# Tuning an antibody Fv against a PaaI family thioesterase

The antibody covers a varied surface on this PaaI family thioesterase from Microbacteriaceae. The end of a helix runs into an acidic loop, a nearby strand and loop carry a cluster of arginines, and charged segments from both ends of the chain complete the site.

Target: MTGTRLRPMRQDHDLEVLLRTPIHEHMGLREAEPGNPDAGLMLVCERPIANNSLMLHGGMIATSIDCAAAYAMFPTLSDDEVIMTSSLSISYMRPVPIGSEVRIRAEIVRRGRNTAFLTVTVRVGEKLIATAQIVKSIVHLDED

Starting Fv: VH: QVQLQESGPGLVAPSQSLSITCTVSGFSLTRFQVNWVRQPPGKGLEWLGMIKTSGKAAYNSALKSRLSISKDNSKSQVFLKMNSLHTDDTARYYCARDRSNIILYWGQGTTVTVSS VL: DIVLTQSPASLSASVGETVTITCRASGNIHNTLAWYQQKQGKSPQLLVYYADNLADGVPSRFSGSGSGTQYSLKINSLQPDDFGSYYCQHFYRLFTFGGGTKLEIK

In silico complex, binder last:
Amino acid sequence: MTGTRLRPMRQDHDLEVLLRTPIHEHMGLREAEPGNPDAGLMLVCERPIANNSLMLHGGMIATSIDCAAAYAMFPTLSDDEVIMTSSLSISYMRPVPIGSEVRIRAEIVRRGRNTAFLTVTVRVGEKLIATAQIVKSIVHLDED
Amino acid sequence: QVQLQESGPGLVAPSQSLSITCTVSGFSLTRFQVNWVRQPPGKGLEWLGMIKTSGKAAYNSALKSRLSISKDNSKSQVFLKMNSLHTDDTARYYCARDRSNIILYWGQGTTVTVSS
Amino acid sequence: DIVLTQSPASLSASVGETVTITCRASGNIHNTLAWYQQKQGKSPQLLVYYADNLADGVPSRFSGSGSGTQYSLKINSLQPDDFGSYYCQHFYRLFTFGGGTKLEIK
């Protein structure tokens, strides 16, 4: 990191704030089932997020995985915690044509003090599109 | 050093309201959340709620209709109010500071007896 | 809401014995669990956090384990100072304590 080290900033662990992030808004990410955080997130594959073969861009799948993992972490986080992705591994299994409704569901495998491990599934209907393993680092805002 | 101290009324009649003040030192209420926990005589711990750094509160769902938690950052004080008291609300009441959801610092607690 | 069921409610053991206290959650809490010790007339003290991390100053004869809905606190080679009450507590969404385990000397 060049220049001045930034002070740690509090994250707002709120779904509405998360979904208003410009990239998430661009992708059309939303709750899969309103009021049910265990159901994860969804999007519809539309042209702006498709590749030149008219399939959902692999990078958009990765971004949706990262977003769903952050959302799944919220119940475990306090005001003084900030999460960051340290590792993401994705296995892509099937392409996703334009018009497809995509569901992204993250599950916490383990939440430690400084590190959380999650698995993520990405589905269209019952078809498995991708699976992922993601590691989140948890930074504790300094005082004491 | 981090310290919390509860100050309450001691004895309160049923149907009345309880007010307890937690005075904190060694940290800022703008940076740490504070929890309220009670323990009836001879019984276990019961989490009542917390006040977040933002000033929003979260409550034990079974008690939420009777509870109000607030704070004054400039006075380093957190307030617990509980309405419609029963004799079952007799307990030792603690305030406790957590960091990252881990409660390390507890006040000594204050005993409140609800009796006619 | 996720309920914690602690067992046993009371336990008698001799100095030198190994004891295990269990905490069962009604739903997955993803290791967001702490263990506290409370001695008579005192405030609770943290022993273990995030299921298996020992708090500073806690003897290594204490250990926590578990995942999902099943968690345990183990005390190897019980010492006289270990008597008191033990509570599990989760912090998934909201905070909730287990009912407690009273550990007494035989």

Nothing here is measured: all structures and effects on binding are computed predictions. Binder residues carry H: for the heavy chain or L: for the light chain, while target residues have no prefix. Numbering runs sequentially along each chain and follows no antibody scheme. Each candidate adds mutations to the current lead, the best design so far, which at first is the starting Fv.

## The helix end and the acidic loop

Applied to the starting binder, H:R31K + H:N101P + L:Y92R is predicted to be highly detrimental to binding. H:Arg31 forms a salt bridge with Glu143 and hydrogen bonds with Arg10 and Asp142, whereas lysine only rests against Asp142. Proline, which cannot donate a hydrogen bond, loses the link from H:Asn101 to the Thr76 backbone. L:Arg92 keeps the tyrosine's contact with Pro75 but lets go of Thr76. Any of these losses could contribute.

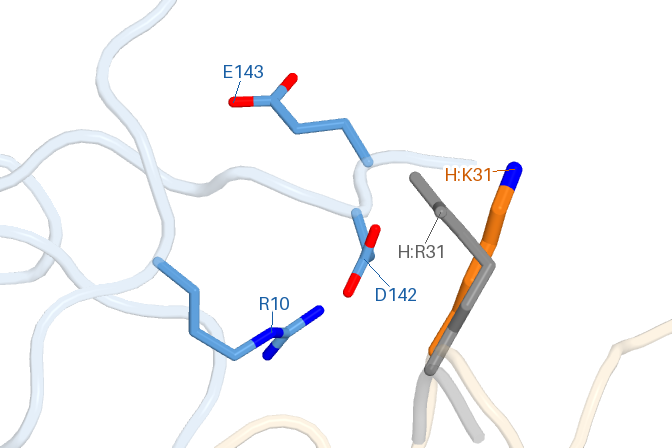
H:R31K beside Arg10, Asp142 and Glu143, with the old side chain in gray, the new one in orange and target residues in blue. Throughout, dashed lines are the polar contacts of just the one model drawn; a bond that most other predictions lack is treated as absent in the text.

If H:Q33R + H:S100G + L:N53D is tested, it is predicted to come out ahead of the starting Fv. H:Arg33 lies against Ser78 and Asp79, which glutamine only grazes, and L:Asp53 comes just within reach of Arg110 and Arg113. Both charges complement their surroundings, perhaps outweighing the loss of the serine's side-chain hydrogen bonds to Asp80 and His140. This candidate becomes the current lead.

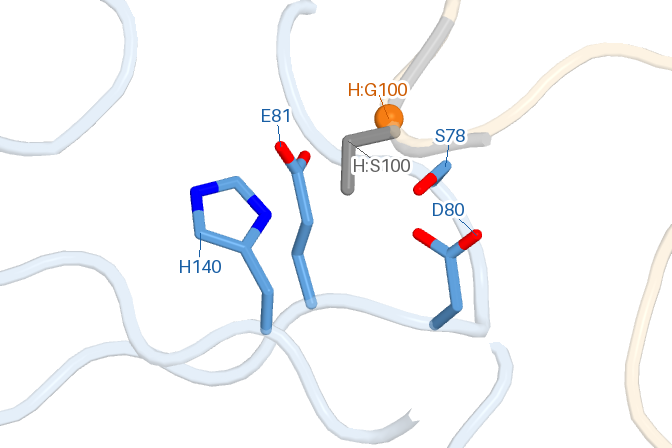
H:S100G beside Ser78, Asp80, Glu81 and His140.

Note that H:F27Y + H:K52H + L:Y92M is expected to leave the complex about as strong as before. H:His52 gains a hydrogen bond to Asp79, while H:Tyr27 has no lasting contact. L:Met92 covers Pro75 and Thr76 as tyrosine does, suggesting that a nonpolar surface can serve here without a ring. The current lead stays.

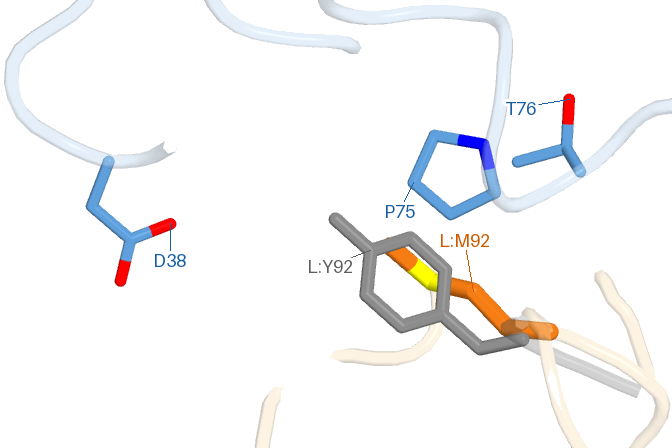
L:Y92M with Asp38, Pro75 and Thr76.

Applied to the current lead, H:A58L + H:G100S + L:H30Y is predicted to benefit binding. The restored serine again hydrogen bonds to Asp80 and His140 and sits against Glu81. L:Tyr30 gives up the histidine's hydrogen bond to the Ile108 backbone, but still leans on that residue and pairs backbone to backbone with Arg111. H:Leu58 makes no stable contact, so the other mutations are likelier sources of the gain. All are carried forward.

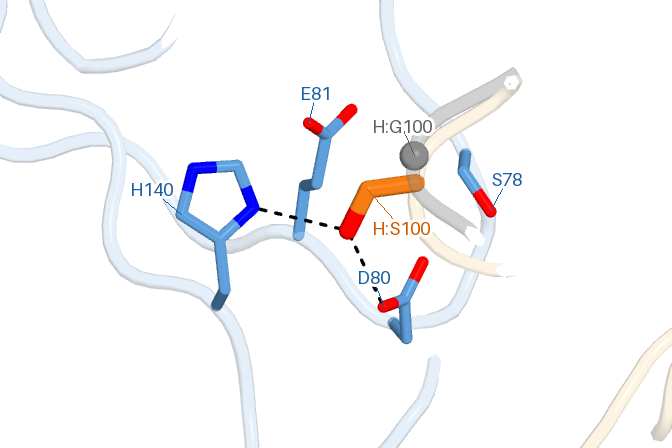
H:G100S among Ser78, Asp80, Glu81 and His140.

If H:R31Y + H:N101G + L:Y92T is tested, it should, by prediction, fall far behind the current lead. The candidate cannot be placed reliably on the target, so its contacts are unknown. The residues it replaces touch Arg10, Pro75, Thr76 and Ser78. These are the positions changed in the first candidate, and their effects remain entangled.

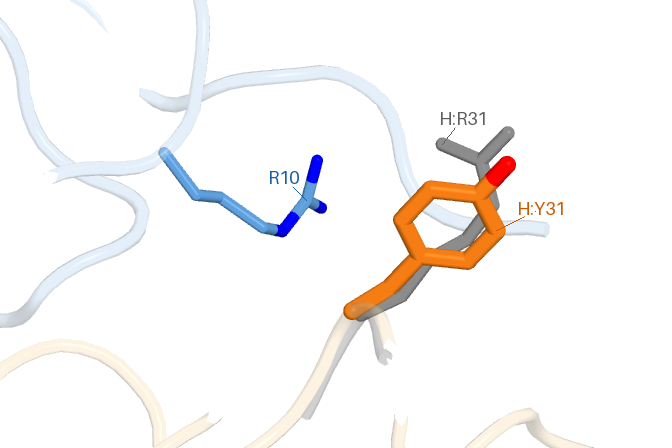
H:R31Y near Arg10, with the variant laid onto the current lead's pose.

## The arginine cluster and its neighbors

H:S54T + L:Y30W + L:D52E is expected to weaken the complex. H:Thr54 loses the serine's hydrogen bond to Asp12. The bulkier L:Trp30 spreads over Glu107 and Ile108 but lacks the backbone pairing with Arg111, and L:Thr32 also slips off that arginine. L:Glu52 preserves the salt bridge to Arg110, so poorer fit seems a likelier cause than charge.

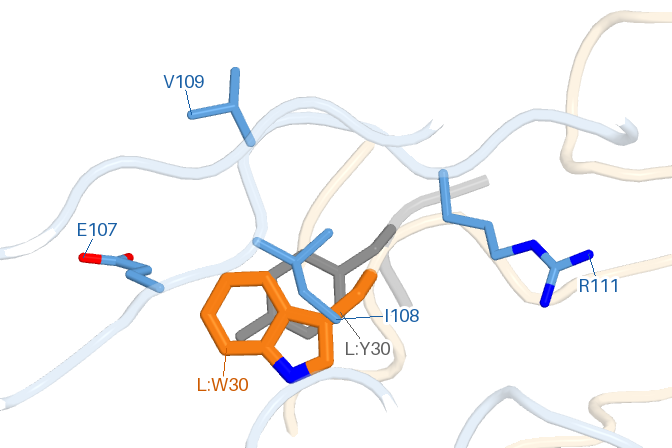
L:Y30W beside Glu107, Ile108, Val109 and Arg111.

Applied to this binder, L:Y49L + L:Y50G + L:D52N is predicted to be detrimental to binding. Leucine still touches Arg113 but cannot hydrogen bond to it. Glycine removes the ring that lies across Arg111, Gly112 and Arg113, and neutral asparagine gives up the salt bridge to Arg110. Together they strip much of the light chain's hold on the cluster.

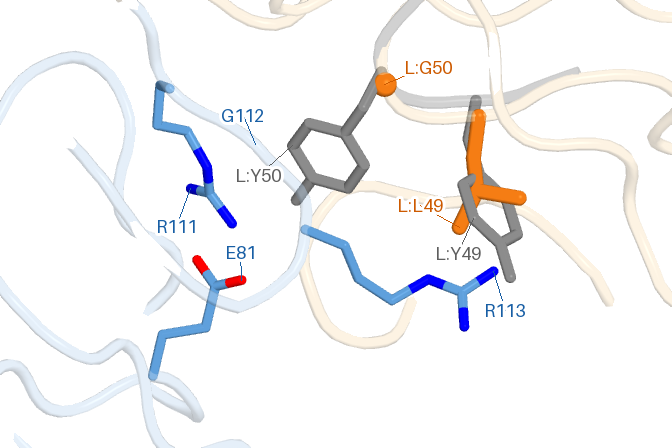
L:Y50G + L:Y49L with Glu81, Arg111, Gly112 and Arg113.

If H:S100T + L:T32N + L:D52S is tested, it is expected to finish far behind the current lead. H:Thr100 keeps the backbone bond to Asp80 but loses the side-chain bonds to Asp80 and His140, possibly because its extra methyl group turns the hydroxyl away. L:Asn32 only brushes Thr76 and Arg111, where threonine fits closely, and L:Ser52 cannot form the Arg110 salt bridge.

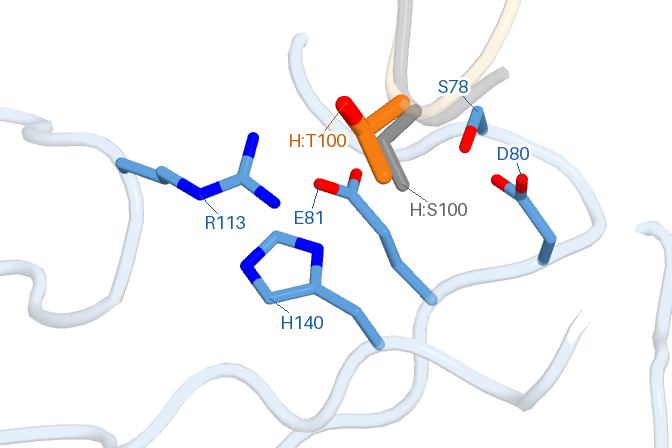
H:S100T among Ser78, Asp80, Glu81, Arg113 and His140.

Note that H:S100G + H:N101P + L:Y30H is expected to weaken the complex. Glycine holds Ser78 and Asp80 through its backbone alone, proline drops the bond to Thr76, and histidine loses the pairing with Arg111. H:Gly100 and L:His30 both belong to an earlier lead, so part of the decline may simply undo a previous gain.

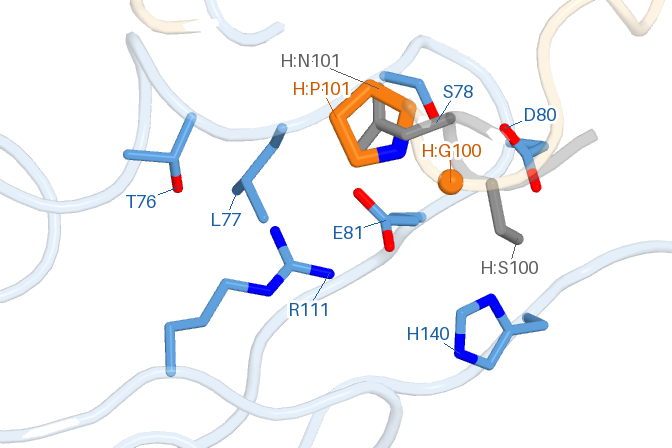
H:S100G + H:N101P beside Thr76, Ser78, Asp80, Glu81 and His140.

## Across the site, from Asp12 to Arg113

Applied to the current lead, H:R33K + H:S54I + H:R99D is predicted to be neutral for binding. Lysine retains the hydrogen bond to Ser78, and isoleucine trades the bond to Asp12 for packing against Arg10, Asp12 and Asp79. H:Asp99 loses the arginine's contacts with Asp80, Leu141 and Glu143. The added packing and a new salt bridge from H:Lys52 to Asp12 may compensate. The mutations are not kept.

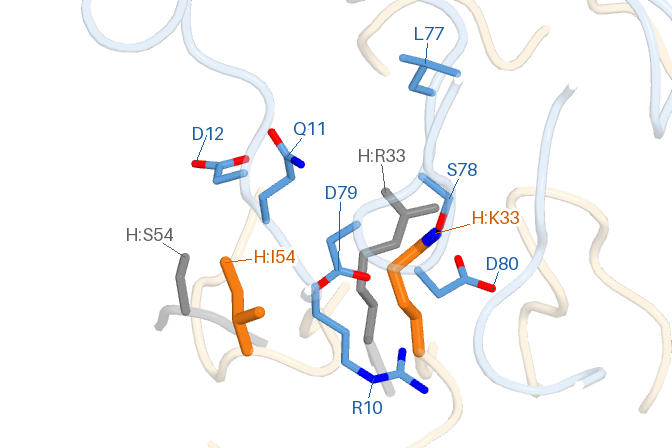
H:S54I + H:R33K with Arg10, Asp12, Ser78 and Asp79.

If L:Y50F + L:F91Y + L:Y92W is tested, it is predicted to trail the current lead. Lacking the hydroxyl, L:Phe50 loses its hold on Arg111 while staying against Gly112 and Arg113. L:Trp92 keeps Thr76 but leaves Pro75 for Ile108 and Arg111, and L:Tyr91 finds no consistent partner. A larger ring can reach new residues without the candidate gaining overall.

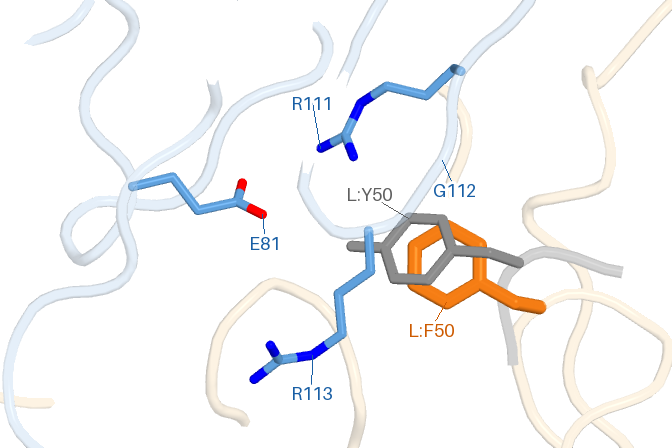
L:Y50F beside Glu81, Arg111, Gly112 and Arg113.

H:T53K + H:K56H + L:F91L is expected to loosen the complex. H:Lys53 still engages Asp79 but no longer rests on Arg10, and H:Arg31 loses Arg10 too. An added positive charge near these arginines may be unwelcome, despite the aspartate nearby. The other mutated positions make only glancing contacts before and after.

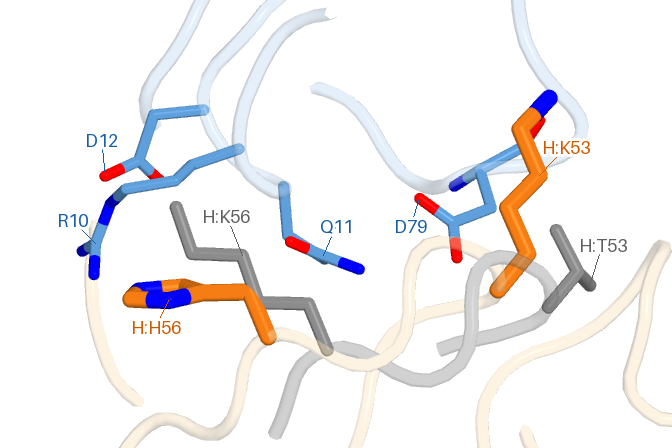
H:T53K + H:K56H with Arg10, Gln11, Asp12 and Asp79.

Applied to this binder, H:D98T + H:N101Y + L:Y50R is predicted to be severely detrimental to binding. No trustworthy pose emerges, so contacts cannot explain the result. H:Asp98 only skims Ser78 in the current lead. Plausibly, tyrosine crowds the asparagine's place beside Thr76, or L:Arg50 is repelled by Arg111 and Arg113.

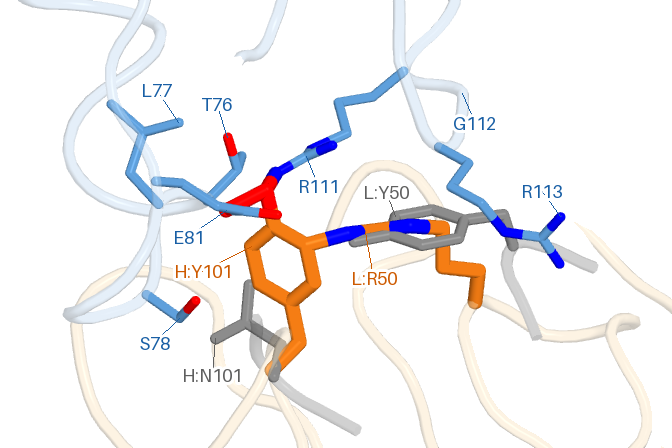
L:Y50R + H:N101Y with Thr76, Ser78, Glu81, Arg111 and Arg113.

If H:T53V + H:R99M + L:Y50P is tested, it is expected to come out level with the current lead, which stays in place. Valine keeps the packing and backbone bond at Asp79, while methionine retains only the contact with Glu143. Proline still covers Gly112 and Arg113, and L:Tyr49 switches its hydrogen bond from Arg113 to Arg111. That switch may explain why losing L:Tyr50 is tolerated here.

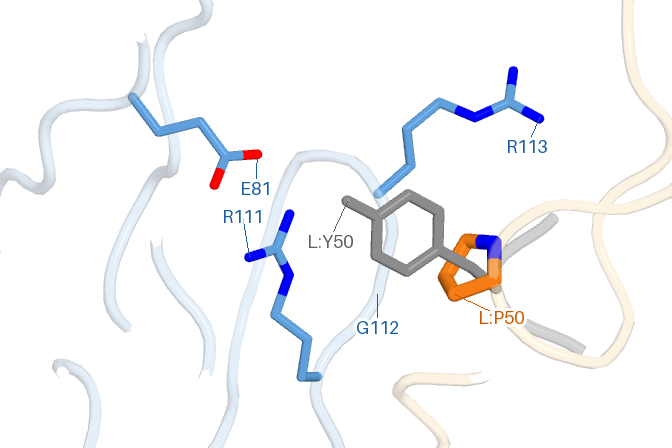
L:Y50P beside Glu81, Arg111, Gly112 and Arg113.

Note that H:K52Y + L:Y49V + L:F95R is expected to strengthen the complex. H:Tyr52 settles against Asp12 and Asp79, which lysine hardly reaches. The smaller L:Val49 largely releases Arg113, and L:Asp53 now forms a salt bridge with it, perhaps because room has opened. L:Arg95 has no persistent contact, so any part it plays is unexplained. This candidate becomes the current lead.

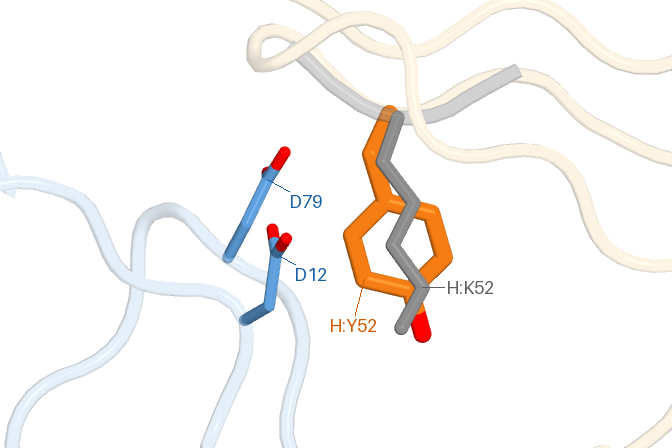
H:K52Y beside Asp12 and Asp79.

Applied to the new lead, L:Y30N + L:D53A + L:Y92H is predicted to harm binding greatly. L:Asn30 hydrogen bonds to the target backbone but no longer packs against Ile108. Alanine removes the salt bridge to Arg113, and L:His92 touches Thr76 without Pro75. Nonpolar contact and charge pairing disappear together, so their shares cannot be separated.

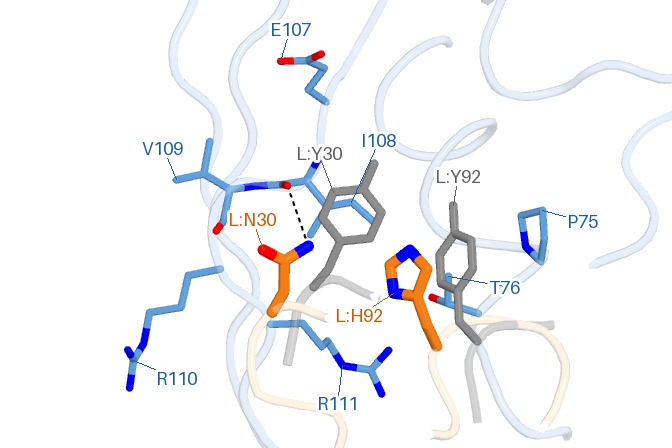
L:Y30N + L:Y92H with Pro75, Thr76, Ile108 and Arg111.

If H:Y52H + H:I102V + L:Y92K is tested, it is predicted to land far behind the current lead. Its placement is too uncertain to read contacts from. H:His52 appears in an earlier neutral candidate, and H:Ile102 only grazes Arg113. Suspicion therefore falls on the charged lysine replacing the ring over Pro75 and Thr76, though it is not tested alone.

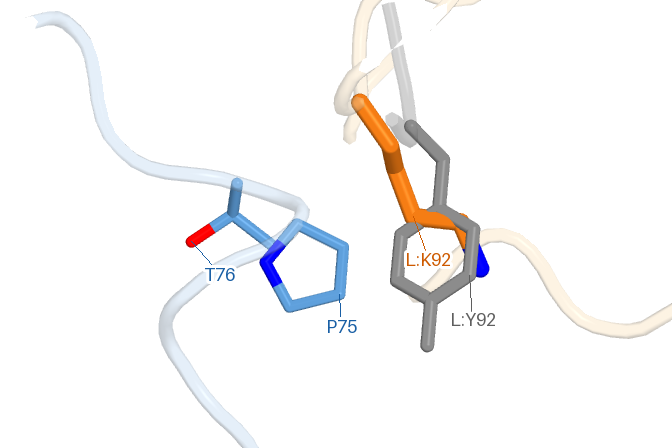
L:Y92K near Pro75 and Thr76, with the variant laid onto the current lead's pose.

## The whole interface

The best design carries H:Q33R + H:K52Y + H:A58L + L:H30Y + L:Y49V + L:N53D + L:F95R, with H:Ser100 restored. It is predicted to bind far better than the starting Fv, and its interface is modelled with confidence.

Final Fv: VH: QVQLQESGPGLVAPSQSLSITCTVSGFSLTRFRVNWVRQPPGKGLEWLGMIYTSGKALYNSALKSRLSISKDNSKSQVFLKMNSLHTDDTARYYCARDRSNIILYWGQGTTVTVSS VL: DIVLTQSPASLSASVGETVTITCRASGNIYNTLAWYQQKQGKSPQLLVVYADDLADGVPSRFSGSGSGTQYSLKINSLQPDDFGSYYCQHFYRLRTFGGGTKLEIK

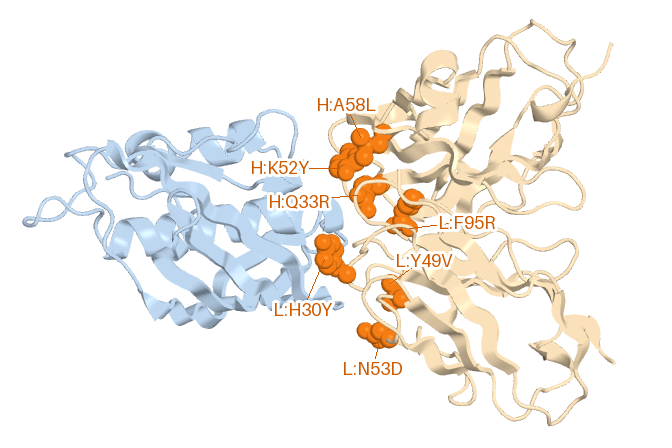
The final complex, with the target in pale blue, the binder in pale orange and side chains that differ from the start as orange spheres.

Because mutations always arrive in groups, the preference at any single position is an inference. At the helix end, the predictions favor tyrosine or methionine at L:92, covering both Pro75 and Thr76, and H:Asn101 bonded to the Thr76 backbone. Every candidate that replaces this asparagine, or puts a charged or smaller polar residue at L:92, falls behind.

Along the acidic loop, they favor the small hydroxyl of H:Ser100 for Asp80 and His140, a basic residue at H:33 beside Ser78, and H:Tyr52 against Asp12 and Asp79. H:Arg31 is prudent to keep, although it only ever changes alongside H:101 and L:92. Positions H:53, H:54 and H:99 each tolerate some substitution.

At the arginine cluster, the predictions favor L:Asp52 and L:Asp53 opposite Arg110 and Arg113, L:Tyr30 on Ile108, and L:Thr32 against Thr76 and Arg111. They also favor a hydrogen-bond partner for Arg111, which L:Tyr50 supplies in the final design. They argue against neutralizing those aspartates, adding positive charge at L:50 or H:53 beside target arginines, and enlarging the tyrosines at L:30 and L:92 to tryptophan.